Q: The target is a cyclic nucleotide-binding domain-containing protein from Actinomycetota.

Target sequence: MRIKKEIGHSLVKALGSVPGFSSLDDRDLLQIVGVSMNLHWPTGGVVFTEGATAEGLYIVLSGCVRILVGPRDGETEVASIGPGEFFGELSLLEDRTHSKNARATEDSELMILPKEAFRRLLDADAVLAKHFSEKVEERLHENQARRTAGA

Starting binder sequence: MEFTETSNLPELIELVLERFEEILSQGASEEAIEEFKEFLREQIDAMDEKEEMLKRRGLDVSDVKAFKRILERMLEFLESL

This is the structural model for those sequences.
Amino acid sequence: MRIKKEIGHSLVKALGSVPGFSSLDDRDLLQIVGVSMNLHWPTGGVVFTEGATAEGLYIVLSGCVRILVGPRDGETEVASIGPGEFFGELSLLEDRTHSKNARATEDSELMILPKEAFRRLLDADAVLAKHFSEKVEERLHENQARRTAGA
Amino acid sequence: MEFTETSNLPELIELVLERFEEILSQGASEEAIEEFKEFLREQIDAMDEKEEMLKRRGLDVSDVKAFKRILERMLEFLESL
Repeated sequence: MRIKKEIGHSLVKALGSVPGFSSLDDRDLLQIVGVSMNLHWPTGGVVFTEGATAEGLYIVLSGCVRILVGPRDGETEVASIGPGEFFGELSLLEDRTHSKNARATEDSELMILPKEAFRRLLDADAVLAKHFSEKVEERLHENQARRTAGA
Repeated sequence: MEFTETSNLPELIELVLERFEEILSQGASEEAIEEFKEFLREQIDAMDEKEEMLKRRGLDVSDVKAFKRILERMLEFLESL
């Protein structure tokens, strides 16, 4: 039997464990839950594709998502995103369409934090904004290194 | 369909009701009541945003609308104090 009180705390606890979100209090975390959708993808499900509009920040609650580029010799994995991690931030912060594909490699539950809500959160929390800026730089550097490998 | 919604509204409903009952049962301070009213306003705005996101994905919005009405009634009650 599910205990409703404990269910309410599980999403807040999961969000609080996301790097950069640990500084948010329960009220802010509940606001994020309120504006977000929880979606489930089966194994192999396509989360987004190159060229699609960036709609939000994806947070993995369970499962695993591969970030892929290609199709030059088939898709090449550039990242694997697991529980407590996020993805999709590059396109949001650069205000452009997705440059990569994202696909679930197992049954996955994701929370999608809408683009405008994410931007308001970053505008309000400089520590969080710094965290995401650093993560974006790291991932952009890794992507460029992979694209020029073998050139 | 490549995804299904697993809805987070049941969790939100439970948390909001728990907090509301605490406000009612403990003779909460004016500051606690005002803080909860602000939280309710934030959640009402969040339901508007969630409704828009669900609509764009072609998903049902009836539960979000119902929850928003519950939040509005809570806020109206607290404002009448």

All structures and binding effects here are inferred by computation rather than observed.

If you tried E18->R in the binder, what outcome for binding would you anticipate?

A: A large predicted decline. Binder E18, in helix 1, has no stable contact with the target, yet with arginine the complex cannot be modelled reliably. The charge reversal may matter, but the contacts offer no explanation. The starting design remains the parent.

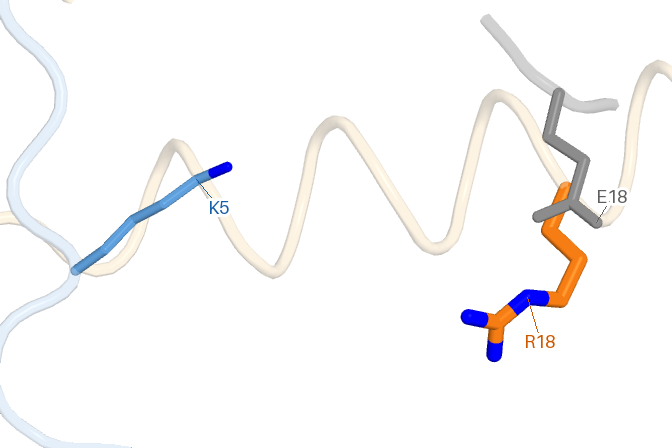
E18->R near target K5, with the old side chain gray, the new one orange and target residues blue. These views use one predicted model apiece and draw its polar contacts as dashes; the discussion ignores those that don't recur across predictions.

Q: State whether E14->Y is favourable or unfavourable for binding.

A: Strongly unfavourable, by prediction, so the parent stays. Binder E14, also in helix 1, only grazes target K5, and the tyrosine variant has no dependable placement. So faint a contact does little to account for the drop.

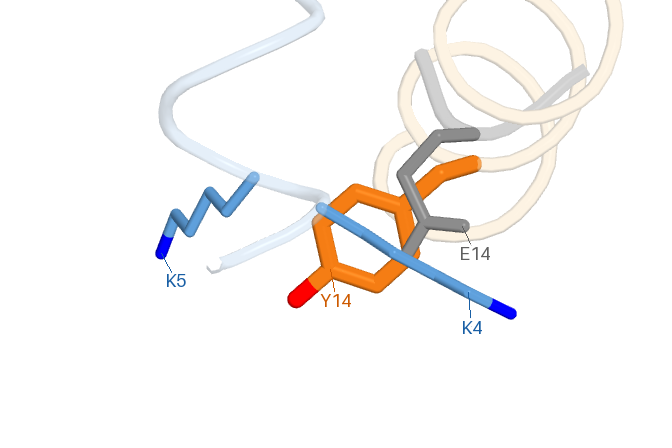
E14->Y laid onto the parent's pose, with target K4 and K5.

Q: Rate F39->M + L59->E as a modification to the binder.

A: Most likely very harmful, and the parent stays. Binder F39, in helix 2, rests against target L30, while loop residue L59 brushes target M37 and L39. The variant's position is uncertain. Losing a ring or putting a charge beside nonpolar side chains could each be costly.

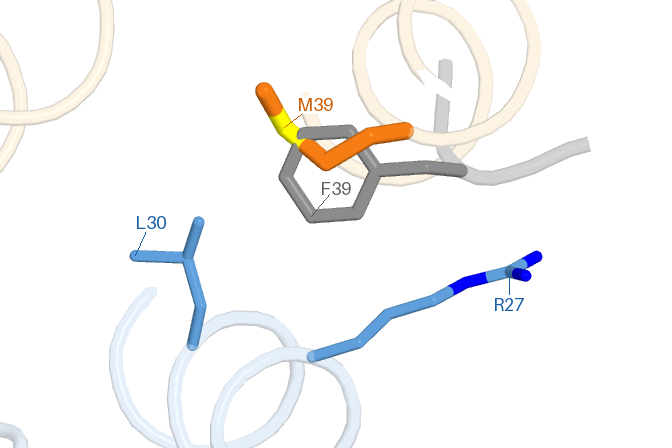
F39->M with target R27 and L30.

Q: Is E5->L + K50->R expected to increase affinity for the target?

A: No, a decrease is expected, and neither is kept. Binder E5, in the N-terminal loop, lies against target L39. Binder K50, in helix 2, hydrogen-bonds to the backbone of target G34 and S36. Arginine's broader tip might fit there poorly, but the variant has no trustworthy pose, and either mutation could be responsible.

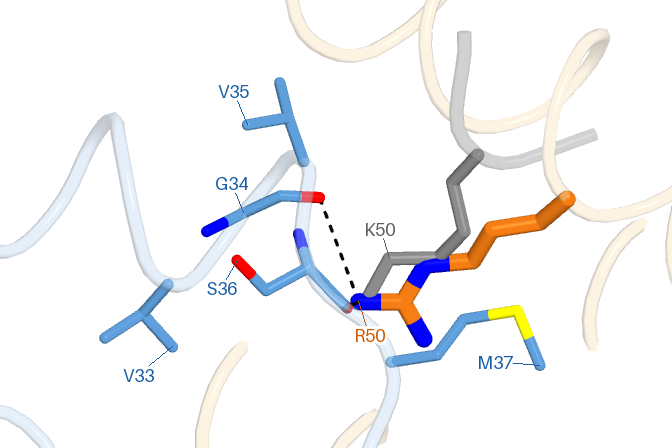
K50->R with target V33 through M37.

Q: Can you tell me whether E2->D + F3->M improves affinity?

A: No, predicted affinity is steady, so the parent stays. Binder position 2 shifts from target V46 to P42. Methionine at position 3 covers target L39 and W41 as phenylalanine does, suggesting that a flexible nonpolar side chain can also serve on this strand.

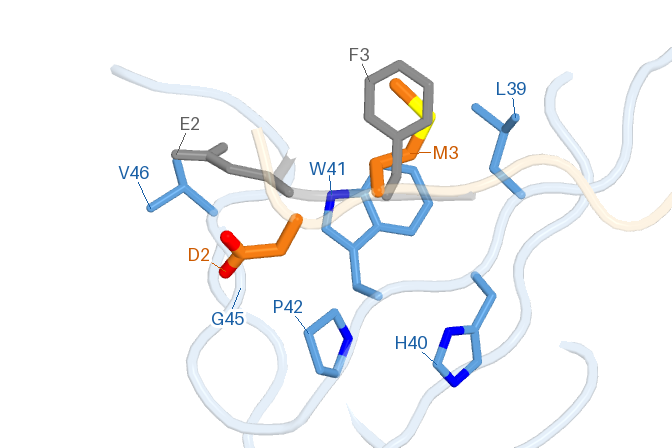
E2->D + F3->M with target L39, W41, P42 and V46.

Q: What is the expected binding outcome of L15->Y?

A: Probably much improved binding, and this becomes the parent. Both side chains reach from binder helix 1 to target L30. With tyrosine, binder L12 also meets target L30, and binder F39 meets target R27. The larger ring plausibly fills out a nonpolar cluster against this target helix.

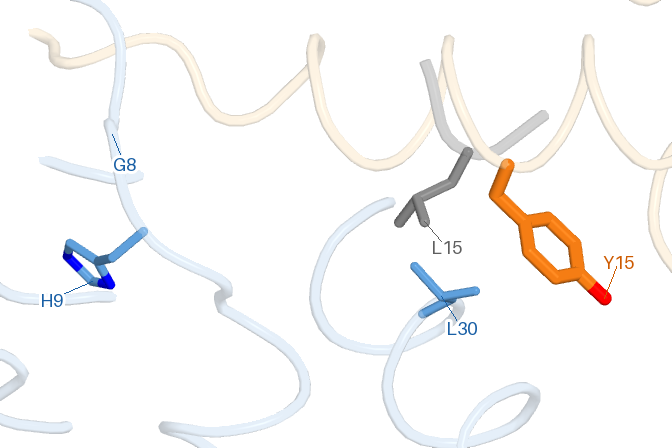
L15->Y with target G8, H9 and L30.

Q: What would you anticipate from E2->H + M53->F?

A: Essentially no predicted change, and neither is carried forward. Binder position 2 stays on the fringe, near target H40 and P42. In helix 2, F53 retains methionine's contacts with target M37 and P114 and trades S36 for I112. This mostly nonpolar patch seems to accept either side chain.

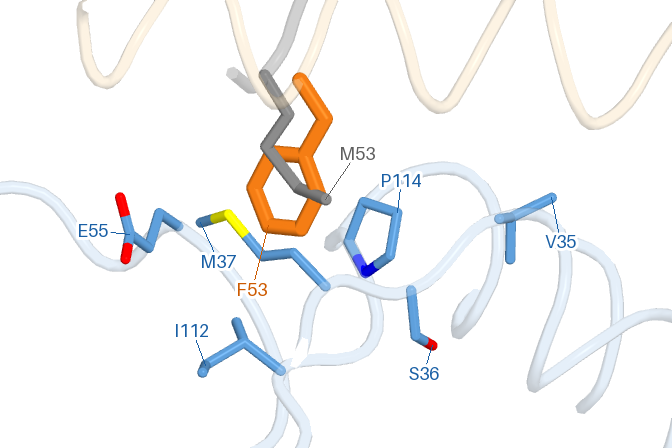
M53->F with target S36, M37, I112 and P114.

Q: Is F3->W + R57->K favourable or unfavourable?

A: Very unfavourable in the prediction, so the parent stays. Binder W3 still lies against target L39 and W41. At the end of helix 2, K57 keeps arginine's contact with target M37 and salt bridge to E55, but no longer reaches L39. That lost coverage or tryptophan's bulk at position 3 could be responsible.

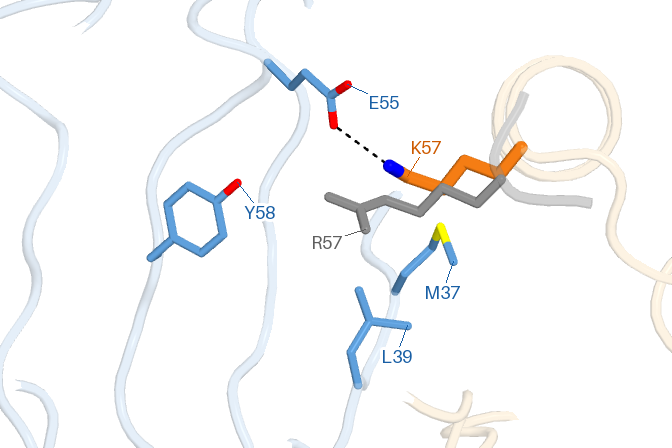
R57->K with target M37, L39 and E55.

Q: How would you rate F3->Y + R57->W?

A: Beneficial, most likely, and the pair joins the parent. Binder Y3 keeps the contacts with target L39 and W41. Binder W57 spreads across target M37, L39, W41 and E55, while binder R56 takes over the salt bridge to E55. A broad ring plausibly suits these nonpolar strand residues, though Y3 may share the credit.

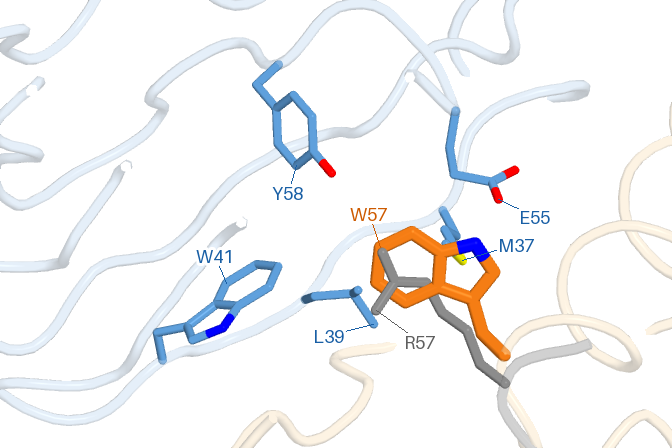
R57->W with target M37, L39, W41 and E55.

Q: Is E5->Q + E11->D expected to increase affinity?

A: No, little change is expected, and the parent stays. Binder Q5 rests on target L39 as glutamate does. In helix 1, binder E11 hydrogen-bonds to the backbone of target L11 and V12 and touches G8 and H9. The shorter aspartate holds only L11, and binder W57 slips off target W41, apparently at little net cost.

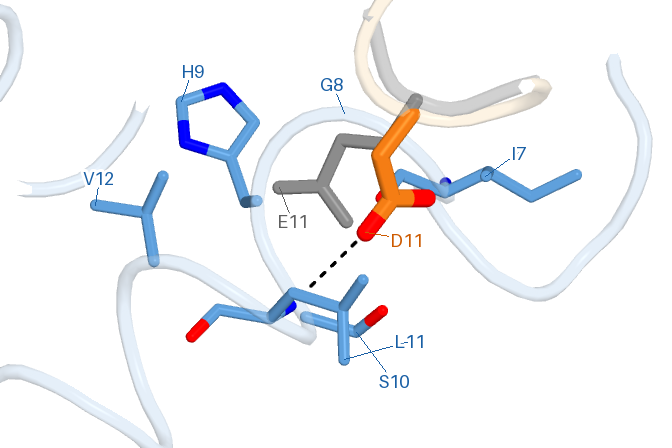
E11->D with target G8, H9, L11 and V12.

Q: Does Y15->F improve affinity?

A: No, modelled affinity holds steady, so tyrosine stays. Binder F15 keeps the contact with target L30 and adds I3. Since the hydroxyl is dispensable, the earlier gain over leucine probably comes from the aromatic ring.

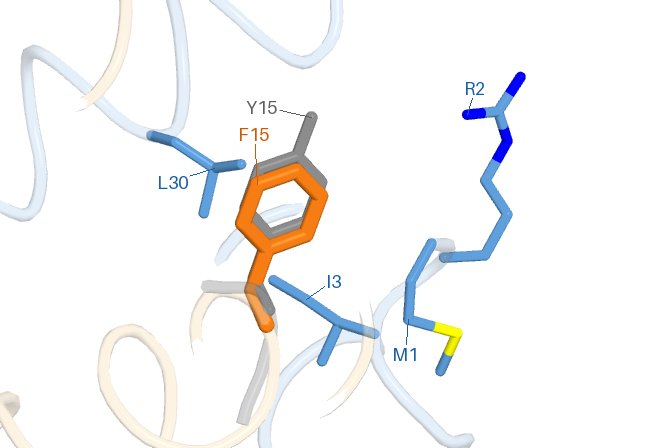
Y15->F with target I3 and L30.

Q: What outcome is expected for E11->D + K50->A?

A: Probably greatly diminished binding, and the parent stays. Binder D11 touches target L11 without glutamate's hydrogen bonds. Alanine cannot replace binder K50's hydrogen bonds to the backbone of target V33, G34 and S36, and merely skims Q31 and V35. Binder F39 also loses target L30. Because E11->D is tolerated alongside E5->Q, suspicion falls on removing the lysine, whose amine suits the exposed carbonyls at a helix end.

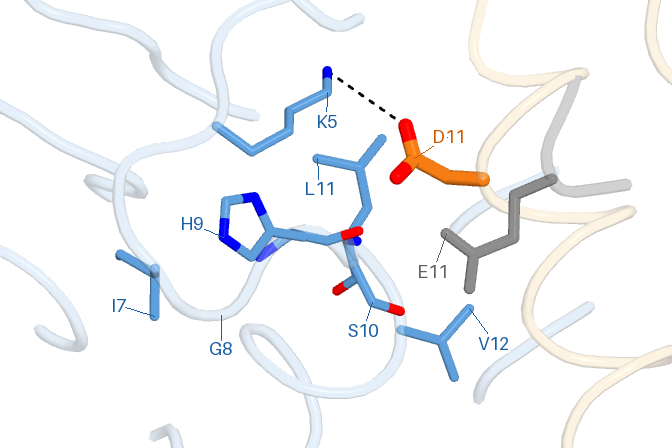
E11->D with target G8, H9, L11 and V12.

Q: If you tried E5->Q + T6->V, what would you anticipate?

A: A predicted improvement, giving a new parent. Binder Q5 only lightly meets target L39 and N38. Binder V6 gives up threonine's hydrogen bond to target E109, but keeps the backbone pairing with N38 and nestles against both residues. Valine suits such an extended, strand-like backbone. With E5->Q part of a neutral pair earlier, valine is the likelier contributor, though it is never tested alone.

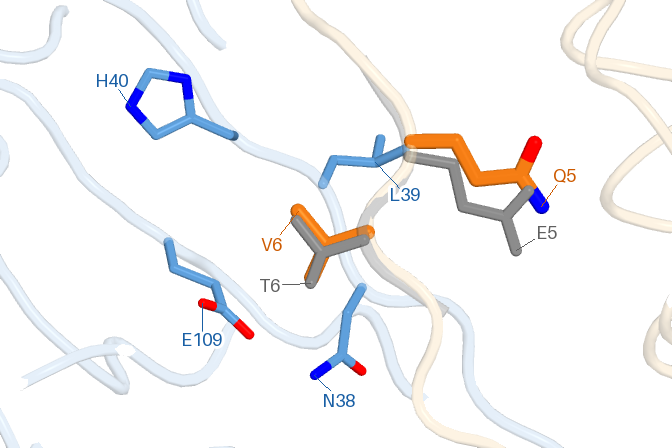
E5->Q + T6->V with target N38, L39 and E109.

Q: Would Y3->K + E49->L be favourable or unfavourable?

A: Markedly unfavourable, as computed, and neither is kept. Binder K3 still reaches target L39 and W41, but brings a charge to a nonpolar surface. In helix 2, L49 exchanges glutamate's salt bridge to target R120 for contacts with V35 and P114. Binder E35 also loses its salt bridge to target R27. Either mutation could drive the decline.

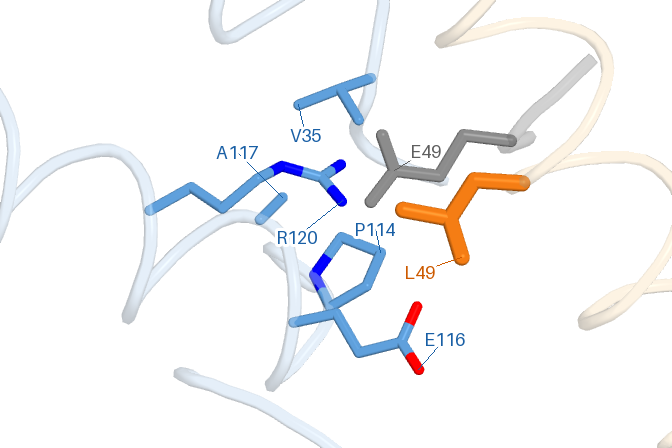
E49->L with target V35, P114 and R120.

Q: How does M47->E rate?

A: Most likely very harmful, so the parent stays. Binder M47, in helix 2, sits against target G34, which glutamate scarcely reaches. Binder N8 also loses its side-chain hydrogen bond to target N38 and its snug fit against V33 and N38. Glycine allows a close approach, and a carboxylate probably fares badly in so tight a space.

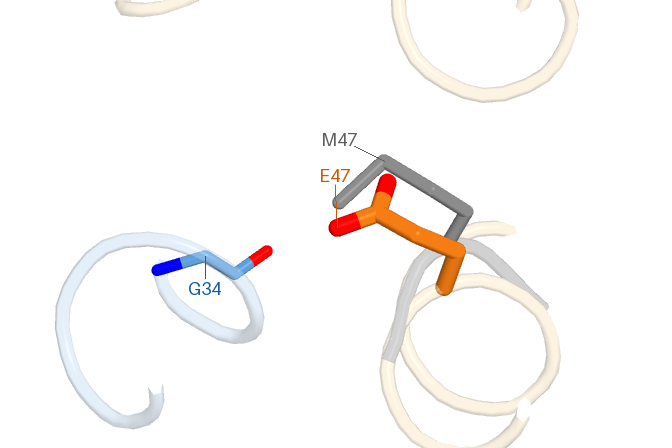
M47->E with target G34.

Q: Is Y15->N + A46->M expected to increase affinity?

A: No, a decrease is expected, and the parent stays. Binder N15 still touches target L30, but without a ring. In helix 2, M46 adds target Q31 to alanine's contacts with G34 and V35, while binder K50 loses its close fit against G34. Binder E35 loses its salt bridge to target R27, and binder R19 comes near that like charge. The missing ring fits the earlier rounds, but crowding by methionine may contribute.

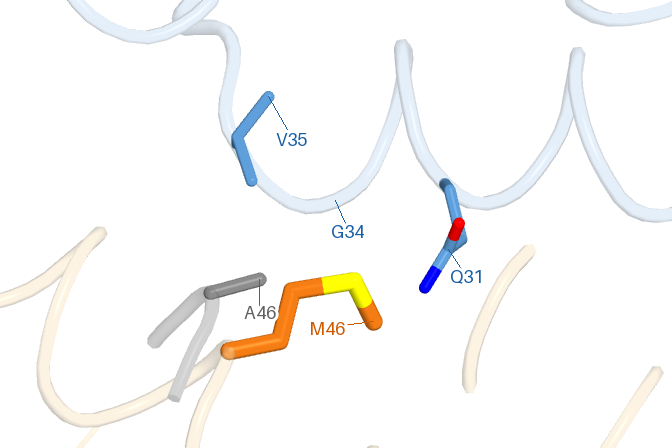
A46->M with target Q31, G34 and V35.

Q: Which design is best overall?

A: The one carrying F3->Y + E5->Q + T6->V + L15->Y + R57->W. It is predicted to bind far better than the start, and its interface is modelled with confidence.

Its sequence is: MEYTQVSNLPELIEYVLERFEEILSQGASEEAIEEFKEFLREQIDAMDEKEEMLKRWGLDVSDVKAFKRILERMLEFLESL

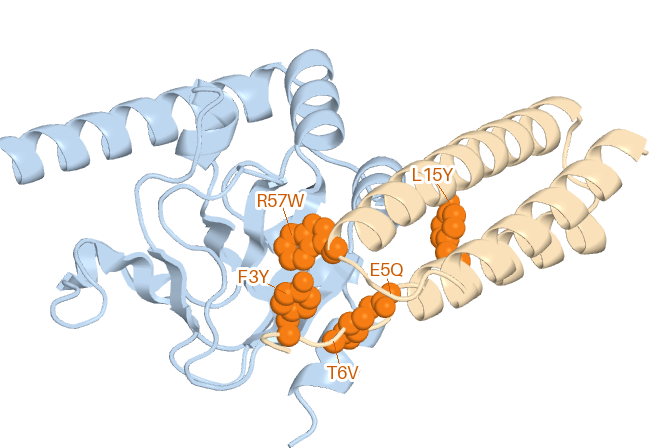
The whole final complex, with the target pale blue, the binder pale orange and side chains that differ from the start as orange spheres.

Q: What does this target want from a binder?

A: The predictions favour nonpolar coverage of two surfaces. At target L30, they favour an aromatic ring at binder position 15, the clearest single gain, supported by L12 and F39. Across target M37, L39 and W41, the best design places rings at positions 3 and 57, with M53 and L54 alongside. Positions 3 and 53 appear to allow some nonpolar alternatives.

Polar contacts hold these surfaces in register. Binder T4 and V6 pair with the backbone of target H40 and N38, and N8 hydrogen-bonds nearby. An acid at binder position 11 meets the backbone at target L11, and K50 meets it at V33, G34 and S36, with small A46 and nonpolar M47 against G34. Salt bridges link binder E35 and E42 to target R27, binder E49 to target R120, and binder R56 to target E55.

The predictions disfavour a charge at binder position 47, and also E14->Y and E18->R, although those two sites have little direct contact. With less certainty, because the mutations come in pairs, they also disfavour replacing K50, F39 or E49, removing the ring at position 15, and putting lysine at position 3 or 57.